Scientist: What is the target, and where is the site?

Colleague: It's a YbgA family protein from an Erysipelotrichaceae bacterium, possibly just one domain. The site is mostly helical, with some loops, and mixes charged side chains with tyrosines. Every structure and binding outcome here is computed, not measured.

Scientist: The target's sequence is: MAIKEEALILSLEKKWAELKYEILEKDPAIYQKIRTLLKDKAHPDEDKFNTLILEALSQEDQAGRQLNALHHVWGYFKNIATQEEKAEFEHKLHLWDLHQIKLIELKQVLYTLALKYKVDYLLNSSYFKNQI

The starting design, an 89-residue minibinder, is: MSEEEERGRRFLRLFRRFIRLLQENGLISDEFARYARSDEFERFYSSADEEHREDLARQFLYYREKYKRLFNEDSPEFRERVRLALELV

Folding the sequences together gives this model.
């Protein structure tokens, strides 16, 4: 692999690591397209990557897609969280399903867990861009 | 055993060494490090689909870039870890 192509691949992989849960939330089909796109290490396509990102970010919110992304992120904690933390997530998820809390409030539960457990990979994700 | 499965298992062993280094430097929680070293995690990784294995490799690449000053980037072992991770993502 040439040094120039490797640098581009690593740059795209870093961007994808930071964007993927936001993209999964917006458009799971585009999420899969980007995974497939990035497998081509010999011919990285930054223009197509950026086009797919913009297309996904233009999608209207869909509760089912939001739920799927929430479960993916929760997966980081399900095997290390305390019973009390699991109960809190499940309770807030239930309240969100009933429209009693907003998504940002539910994401705050996950962000607090990422802070506690030092999941730096998640803390720098655009999925949490509105948390702090 | 397939070449993909062998690469995945070799990557898992190198990833666990990397997790230990992160824990020793206070960069991940003790809870996560303990889980990552467990037999339960190994069984999960061995049975996981391609996406979960990609995610683990992508996490390694993320931490490598962010904390590269803490590691000997020129060592053959480190370069092999990067190469294996790039093959998995």
């Amino acid at each position: 692999m040439a040094i120039k192509e490797e640098a581009l691949i690593l740059s795209l992989e870093k961007k994808w690591a930071e964007l993927k849960y936001e993209i999964l939330e917006k458009d799971p089909a585009i999420y899969q397209k980007i995974r497939t796109l990035l497998k081509d290490k010999a011919h990285p396509d930054e223009d197509k990557f950026n086009t797919l990102i913009l297309e996904a970010l233009s999608q209207e919110d869909q509760a089912g897609r939001q739920l799927n992304a929430l479960h993916h992120v929760w997966g980081y904690f399900k095997n290390i969280a305390t019973q009390e933390e699991k109960a809190e997530f499940e309770h807030k998820l239930h309240l969100w399903d009933l429209h009693q809390i907003k998504l940002i409030e539910l994401k705050q539960v996950l962000y607090t867990l990422a802070l506690k457990y030092k999941v730096d990979y998640l803390l720098n994700s655009s999925y949490f861009k509105n948390q702090i | 055993m397939s070449e993909e499965e062998e690469r995945g298992r070799r990557f898992l062993r190198l990833f666990r060494r990397f997790i230990r280094l992160l824990q020793e430097n206070g960069l991940i929680s003790d809870e996560f490090a303990r889980y990552a070293r467990s037999d339960e995690f190994e069984r999960f990784y061995s049975s996981a689909d391609e996406e979960h294995r990609e995610d683990l490799a992508r996490q390694f690449l993320y931490y490598r870039e962010k904390y590269k000053r803490l590691f000997n980037e020129d060592s053959p072992e480190f370069r092999e870890r990067v190469r294996l991770a790039l093959e998995l993502v």

How does it sit?

Colleague: Its fourth helix makes most of the contacts, running from the target's Arg35 and Lys39 past Lys20 to Asp120 and Tyr121. Each round edits the current lead, initially this design, and is compared with it.

Scientist: What are L61F and Y63E likely to do to binding?

Colleague: Likely diminish it sharply, with no reliable pose emerging. The binder's Leu61 grazes target Leu10, and its Tyr63 rests on target Tyr121. Glutamate removes that ring and puts a negative charge near target Asp120, a plausible cost, though the bulkier phenylalanine could contribute.

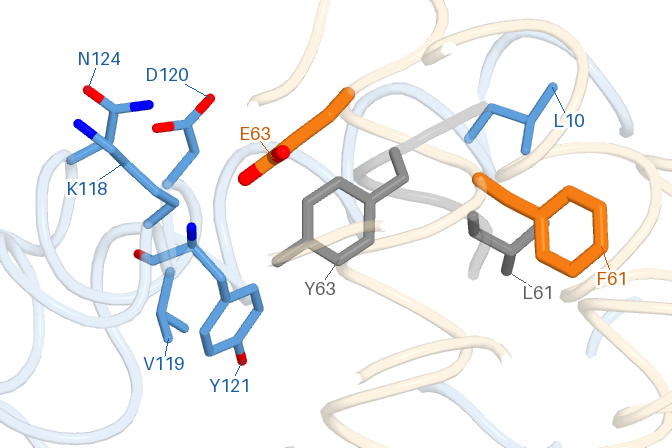
Y63E and L61F near target Leu10, Asp120 and Tyr121, with old side chains gray, new ones orange and target residues blue. Here and below, any dashes link polar atoms that lie close in one sampled model; only those that persist from model to model count as bonds in the text.

Scientist: Do D55Y and R58T do anything to binding at all?

Colleague: Yes, they're predicted to weaken it greatly, leaving the placement uncertain. The binder's Asp55 pairs with target Lys20 and hydrogen-bonds to Tyr21 and Tyr76; its Arg58 pairs with target Glu13 and lies against Trp16 and Ala17. Both charges go, and threonine probably lacks the reach for that packing.

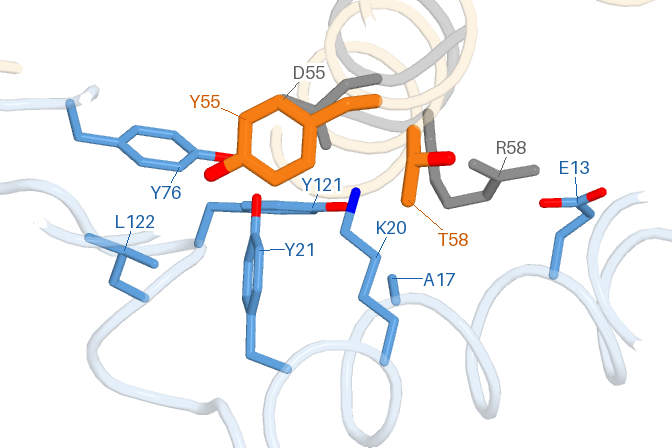
D55Y and R58T, laid onto the earlier pose, near target Glu13, Lys20, Tyr21 and Tyr76.

Scientist: Do E51D and R58M improve binding, or are they a liability?

Colleague: A predicted liability. Shortening the binder's Glu51 keeps its salt bridge to target Arg35 but loses the hydrogen bond to Tyr31 and the packing on both. Methionine still covers target Trp16 and Ala17, but cannot pair with Glu13. Either change could be responsible.

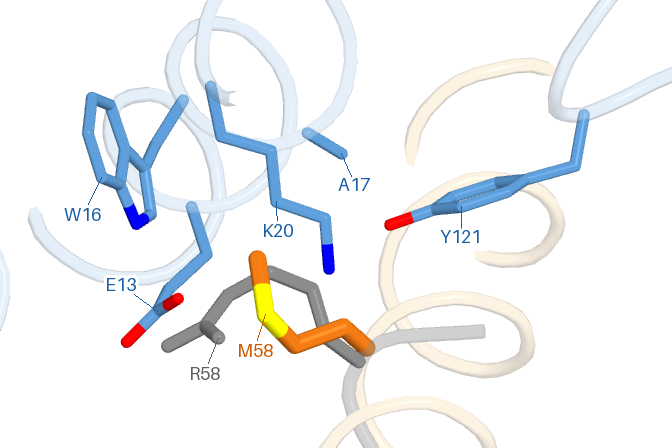
R58M near target Glu13, Trp16, Ala17 and Lys20.

Scientist: Is this binder improved by L27E and E54W?

Colleague: It appears not; predicted binding is far worse, without a dependable pose. The binder's Glu54 bridges target Arg35 and Lys39, whose charges tryptophan cannot balance. Its loop residue Leu27, which only brushes target Lys118, also turns from hydrophobic to charged.

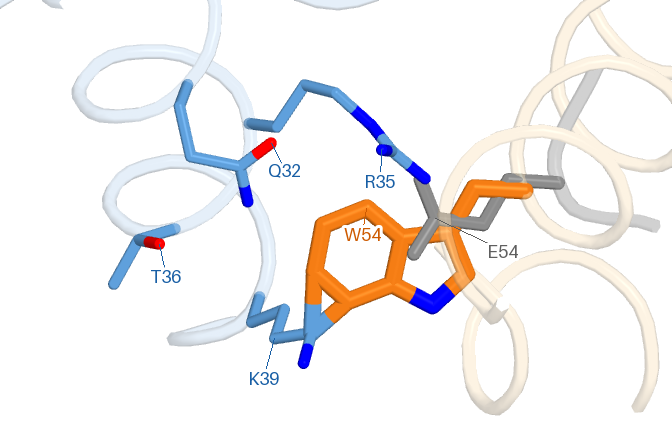
E54W near target Arg35 and Lys39.

Scientist: What are E54K and Y62K likely to do?

Colleague: Likely diminish binding severely; again no pose is trustworthy. Lysine at binder position 54 would presumably repel target Arg35 and Lys39. The binder also gives up Tyr62, which packs against target Tyr121 and Asn124 and hydrogen-bonds to the latter.

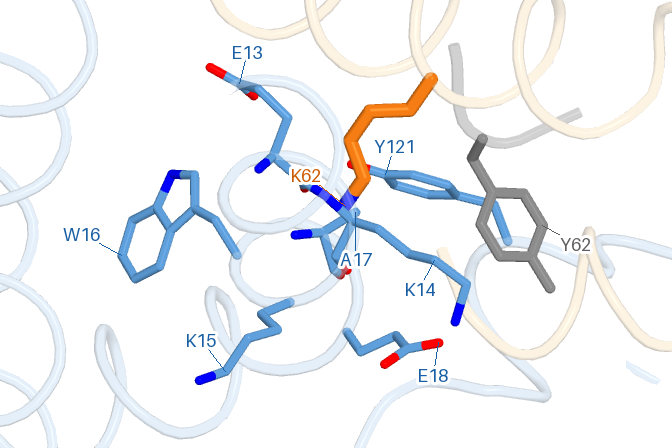
Y62K, laid onto the earlier pose, near target Lys14, Ala17, Glu18 and Tyr121.

Scientist: Do E51A and Y62R do anything to binding?

Colleague: Yes, they weaken it greatly in the prediction, and the binder sits differently. Its Ala51 has left target Tyr31 and Arg35 and just skims Asn130, while its Arg62 finds no lasting partner. The original glutamate and tyrosine may both help hold the helix in place.

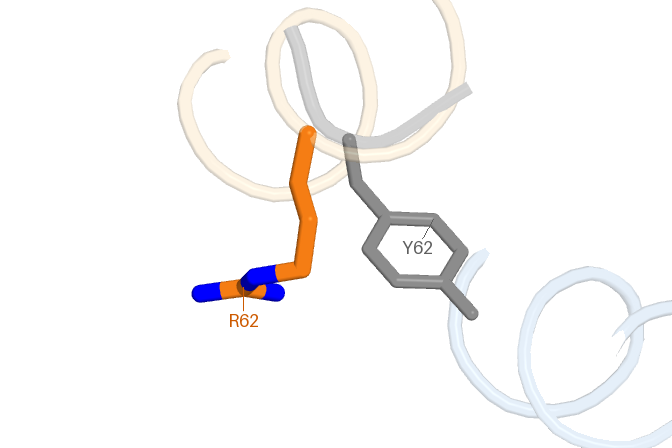
Y62R, with the old binder laid onto the new pose and no target residue close enough to draw.

Scientist: Do E40K and Q59F improve binding, or are they a liability?

Colleague: They improve predicted binding, and this becomes the current lead. The binder's Lys40 hydrogen-bonds to target Asn79, which glutamate hardly reached. Its Phe59 gives up glutamine's contact with target Tyr76, hydrogen bond included, but stays against Tyr121, where a ring may fit well. Binder Tyr63 also gains a hydrogen bond to target Asp120's backbone. The credit can't be divided between the edits.

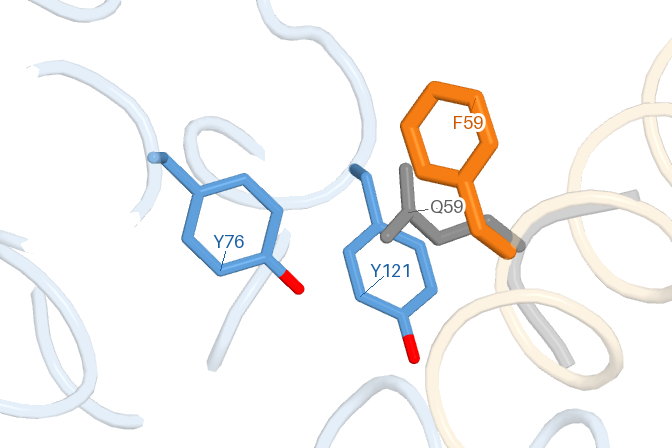
Q59F near target Tyr76 and Tyr121.

Scientist: Is the current lead improved by E54A and F59M?

Colleague: It appears not; predicted binding worsens. Alanine forfeits the binder's salt bridges from position 54 to target Arg35 and Lys39, although binder Glu50 picks up Arg35. Methionine touches target Tyr76 as well as Tyr121, so I suspect the missing charge, but the lost ring could matter too.

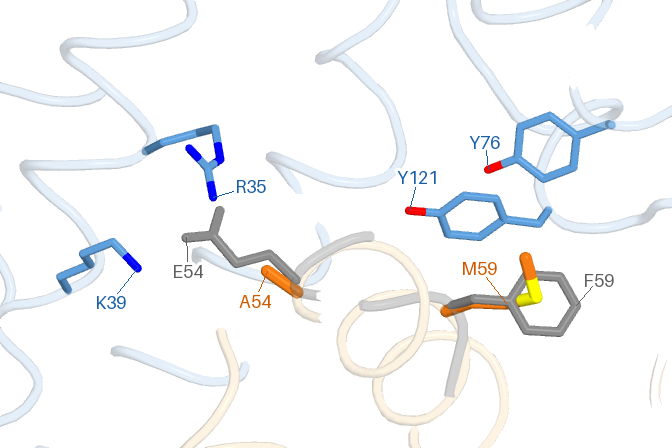
F59M and E54A near target Arg35, Lys39, Tyr76 and Tyr121.

Scientist: What are R58Y and L86N likely to do to binding?

Colleague: Likely little, so the current lead stays. The binder's Tyr58 replaces the salt bridge to target Glu13 with packing against Glu13, Trp16 and Tyr121. Its Asn86 lets go of target Glu6 and Leu10, which leucine covered. Either those original contacts are dispensable or gains and losses cancel.

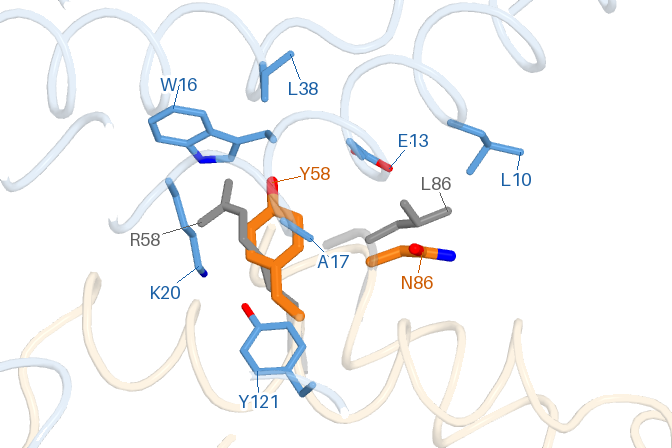
R58Y and L86N near target Leu10, Glu13, Trp16 and Tyr121.

Scientist: Do E54Q and E65V do anything at all?

Colleague: Yes, they weaken modelled binding a great deal. The binder's Gln54 hydrogen-bonds to target Arg35, but both salt bridges are gone. Its Val65 packs on target Leu10 and Lys14, where glutamate only grazed Lys14, while its Leu86 and Val89 lose their packing. A neutral lookalike may be a poor substitute for the acid, though valine also suits helices poorly.

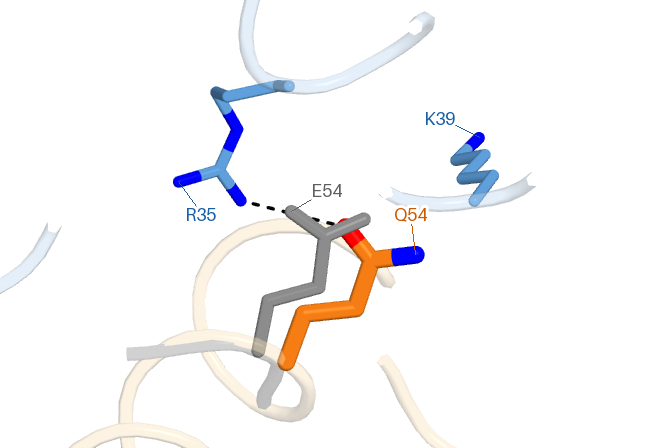
E54Q near target Arg35 and Lys39.

Scientist: Do I28G and F59N improve binding, or are they a liability?

Colleague: A large predicted liability, though the contacts change little. The binder's Gly28 skims target Tyr117 and Lys118 as isoleucine did, and its Asn59 still meets target Tyr121. Perhaps glycine loosens the loop, or the small polar asparagine covers the tyrosine less well.

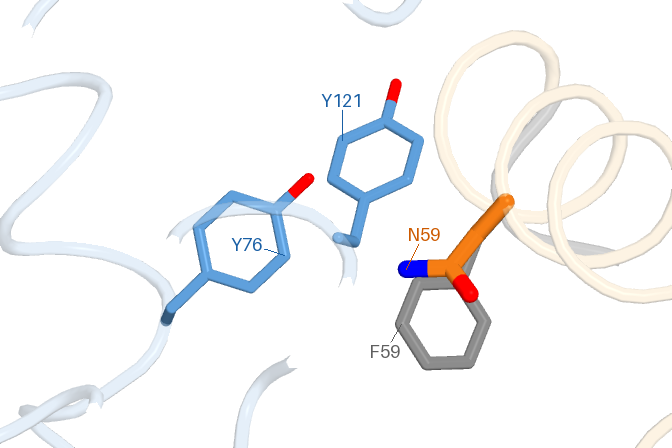
F59N near target Tyr76 and Tyr121.

Scientist: Is the binder improved by L27V and R37I?

Colleague: It appears not; predicted binding falls steeply. Binder position 27 still only brushes target Lys118, and position 37 has no lasting target contact before or after. The contacts don't explain this; the binder's own fold may be affected.

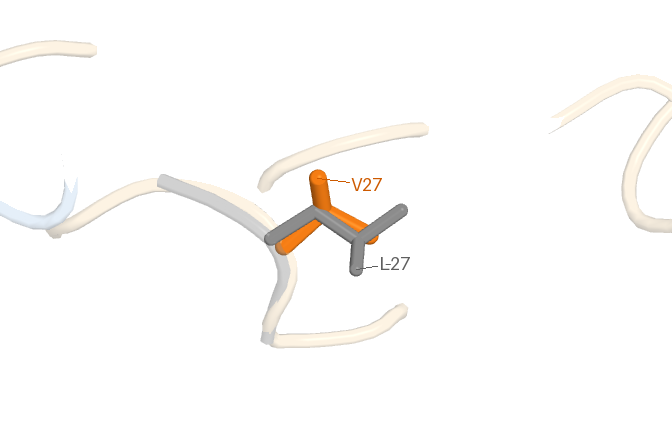
L27V, with no target residue close enough to draw.

Scientist: What are S29M and L61I likely to do?

Colleague: Likely diminish binding drastically, with no convincing pose. The binder's loop residue Ser29 nestles against target Tyr117, hydrogen-bonding to its backbone through both main chain and side chain. Methionine lacks the hydroxyl and may crowd that fit. The binder's Leu61, lightly touching target Leu10, changes too, so serine's role isn't isolated.

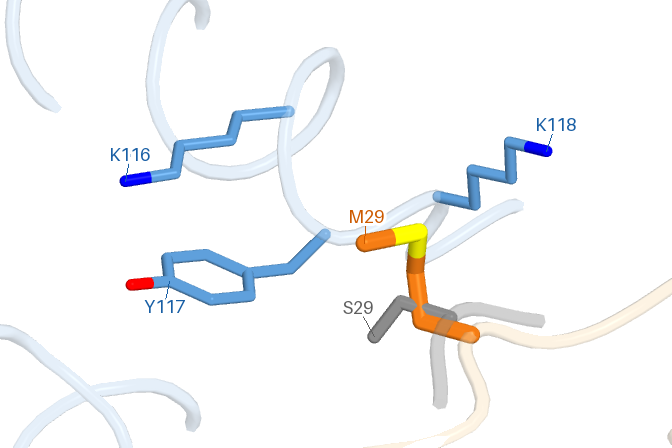
S29M near target Lys116, Tyr117 and Lys118.

Scientist: Do L27E and E50R do anything to binding?

Colleague: Yes, they're expected to weaken it greatly. The binder's Glu50 pairs with target Lys39, whereas arginine puts a positive charge beside both Lys39 and Arg35. Its new Glu27 lies near target Asp120, so repulsion is plausible at both places.

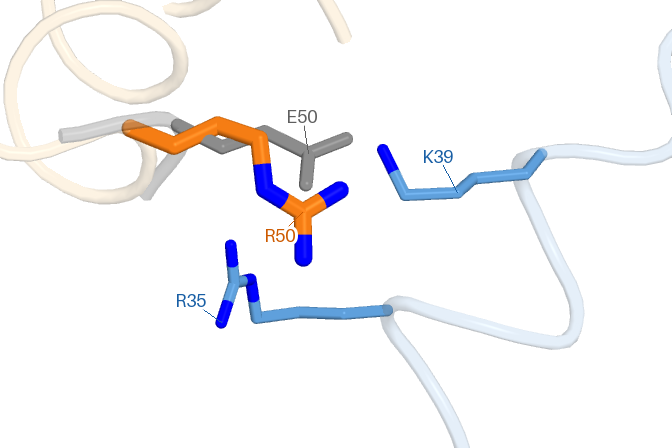
E50R near target Arg35 and Lys39.

Scientist: Do E31I and E50W improve binding, or are they a liability?

Colleague: A serious liability, by prediction. The binder's Ile31 keeps glutamate's contact with target Tyr117 and adds Ile80, but its Trp50 loses the salt bridge to target Lys39 and finds nothing instead. The extra hydrophobic contact doesn't seem to repay the lost charge.

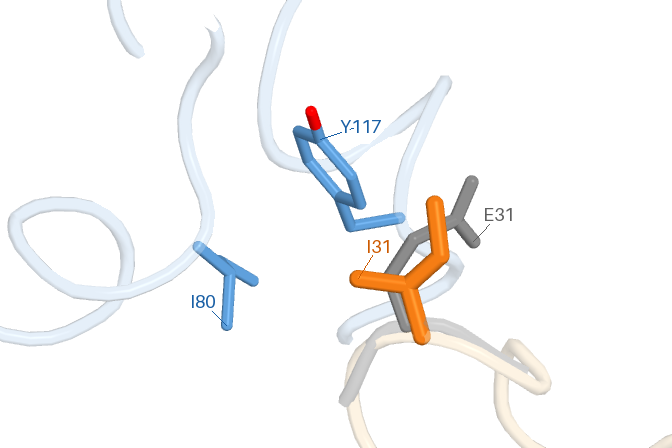
E31I near target Ile80 and Tyr117.

Scientist: Is the binder improved by D55S and V82F?

Colleague: It appears not; predicted binding is much worse, and the pose shifts. The binder's Ser55 loses aspartate's salt bridge to target Lys20, and its Phe82 loses valine's faint touch on target Glu6. Packing on target Tyr121 and Leu10 slips too, suggesting that the acid steadies the helix or the added bulk displaces it.

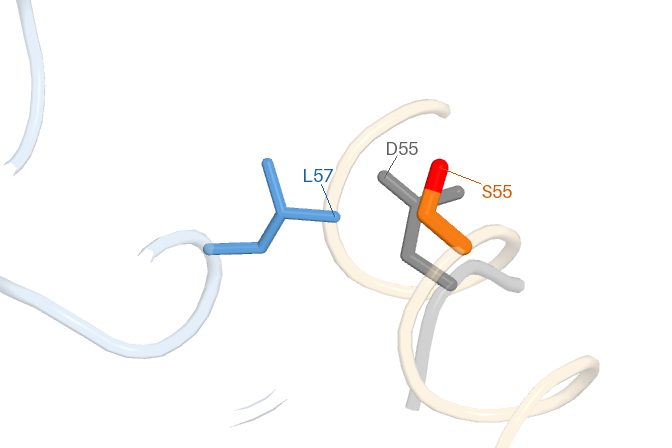
D55S, with the old binder laid onto the new pose and target Leu57 drawn.

Scientist: What are L21I and L88I likely to do to binding?

Colleague: Likely enhance it, making this the current lead. Binder position 21 has no stable target contact either way. Position 88 goes from grazing target Lys39 to a backbone hydrogen bond with it, and binder Arg58 moves from near target Arg35 back toward Ala17 and Lys20. Since that new bond involves backbone, I'd infer a subtle repositioning, which either edit could cause.

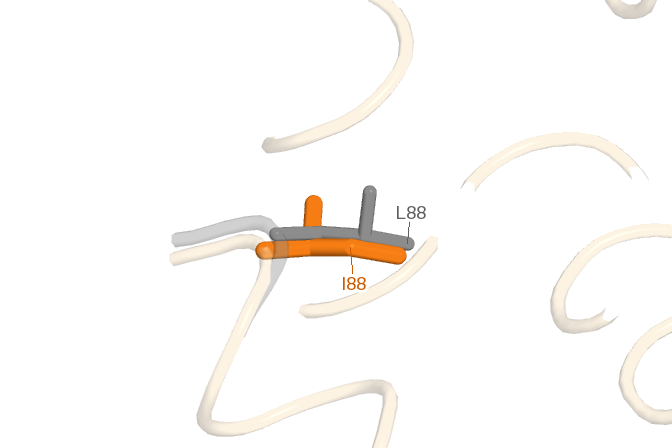
L88I, with no target residue close enough to draw.

Scientist: Which design is best overall?

Colleague: That one, carrying L21I, E40K, Q59F and L88I. Its modelled interface is confident, and it is predicted to bind far better than the start. Its sequence is: MSEEEERGRRFLRLFRRFIRILQENGLISDEFARYARSDKFERFYSSADEEHREDLARFFLYYREKYKRLFNEDSPEFRERVRLALEIV

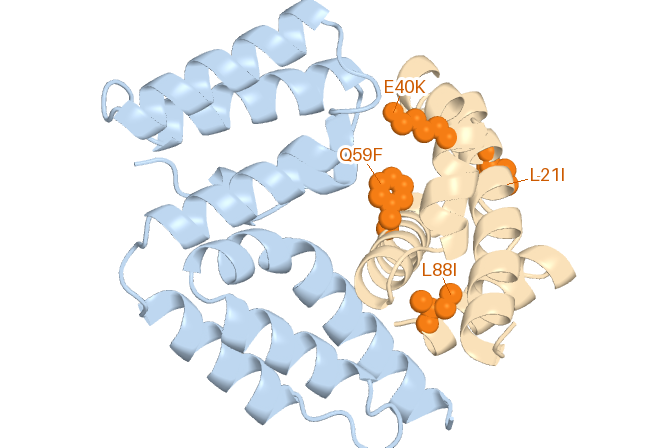
The whole final complex, target pale blue and binder pale orange, with side chains that differ from the start as orange spheres.

Scientist: So what does this target want from a binder?

Colleague: The edits come in pairs, so single positions are inferences. The predictions favor acids along the binder's fourth helix: Glu50 and Glu54 facing target Lys39 and Arg35, Glu51 reaching Tyr31, and Asp55 facing Lys20. Further along, they favor the binder's aromatic Phe59, Tyr62 and Tyr63 around target Tyr121, with its Lys66 and Tyr67 meeting target Asp120. Binder position 58 seems to accept arginine or tyrosine against target Trp16.

At the edges, they favor the binder's small Ser29 against target Tyr117, its Tyr35 and Lys40 hydrogen-bonding to target Asn79, and its tail's backbone meeting target Lys39 and Lys41. They argue against removing or reversing the acids' charges, swapping the rings for charged or small polar side chains, and adding acids near target Asp120. They also suggest care with binder Leu27, Ile28 and Leu61, which have little contact with the target yet fare badly in every variant that changes them.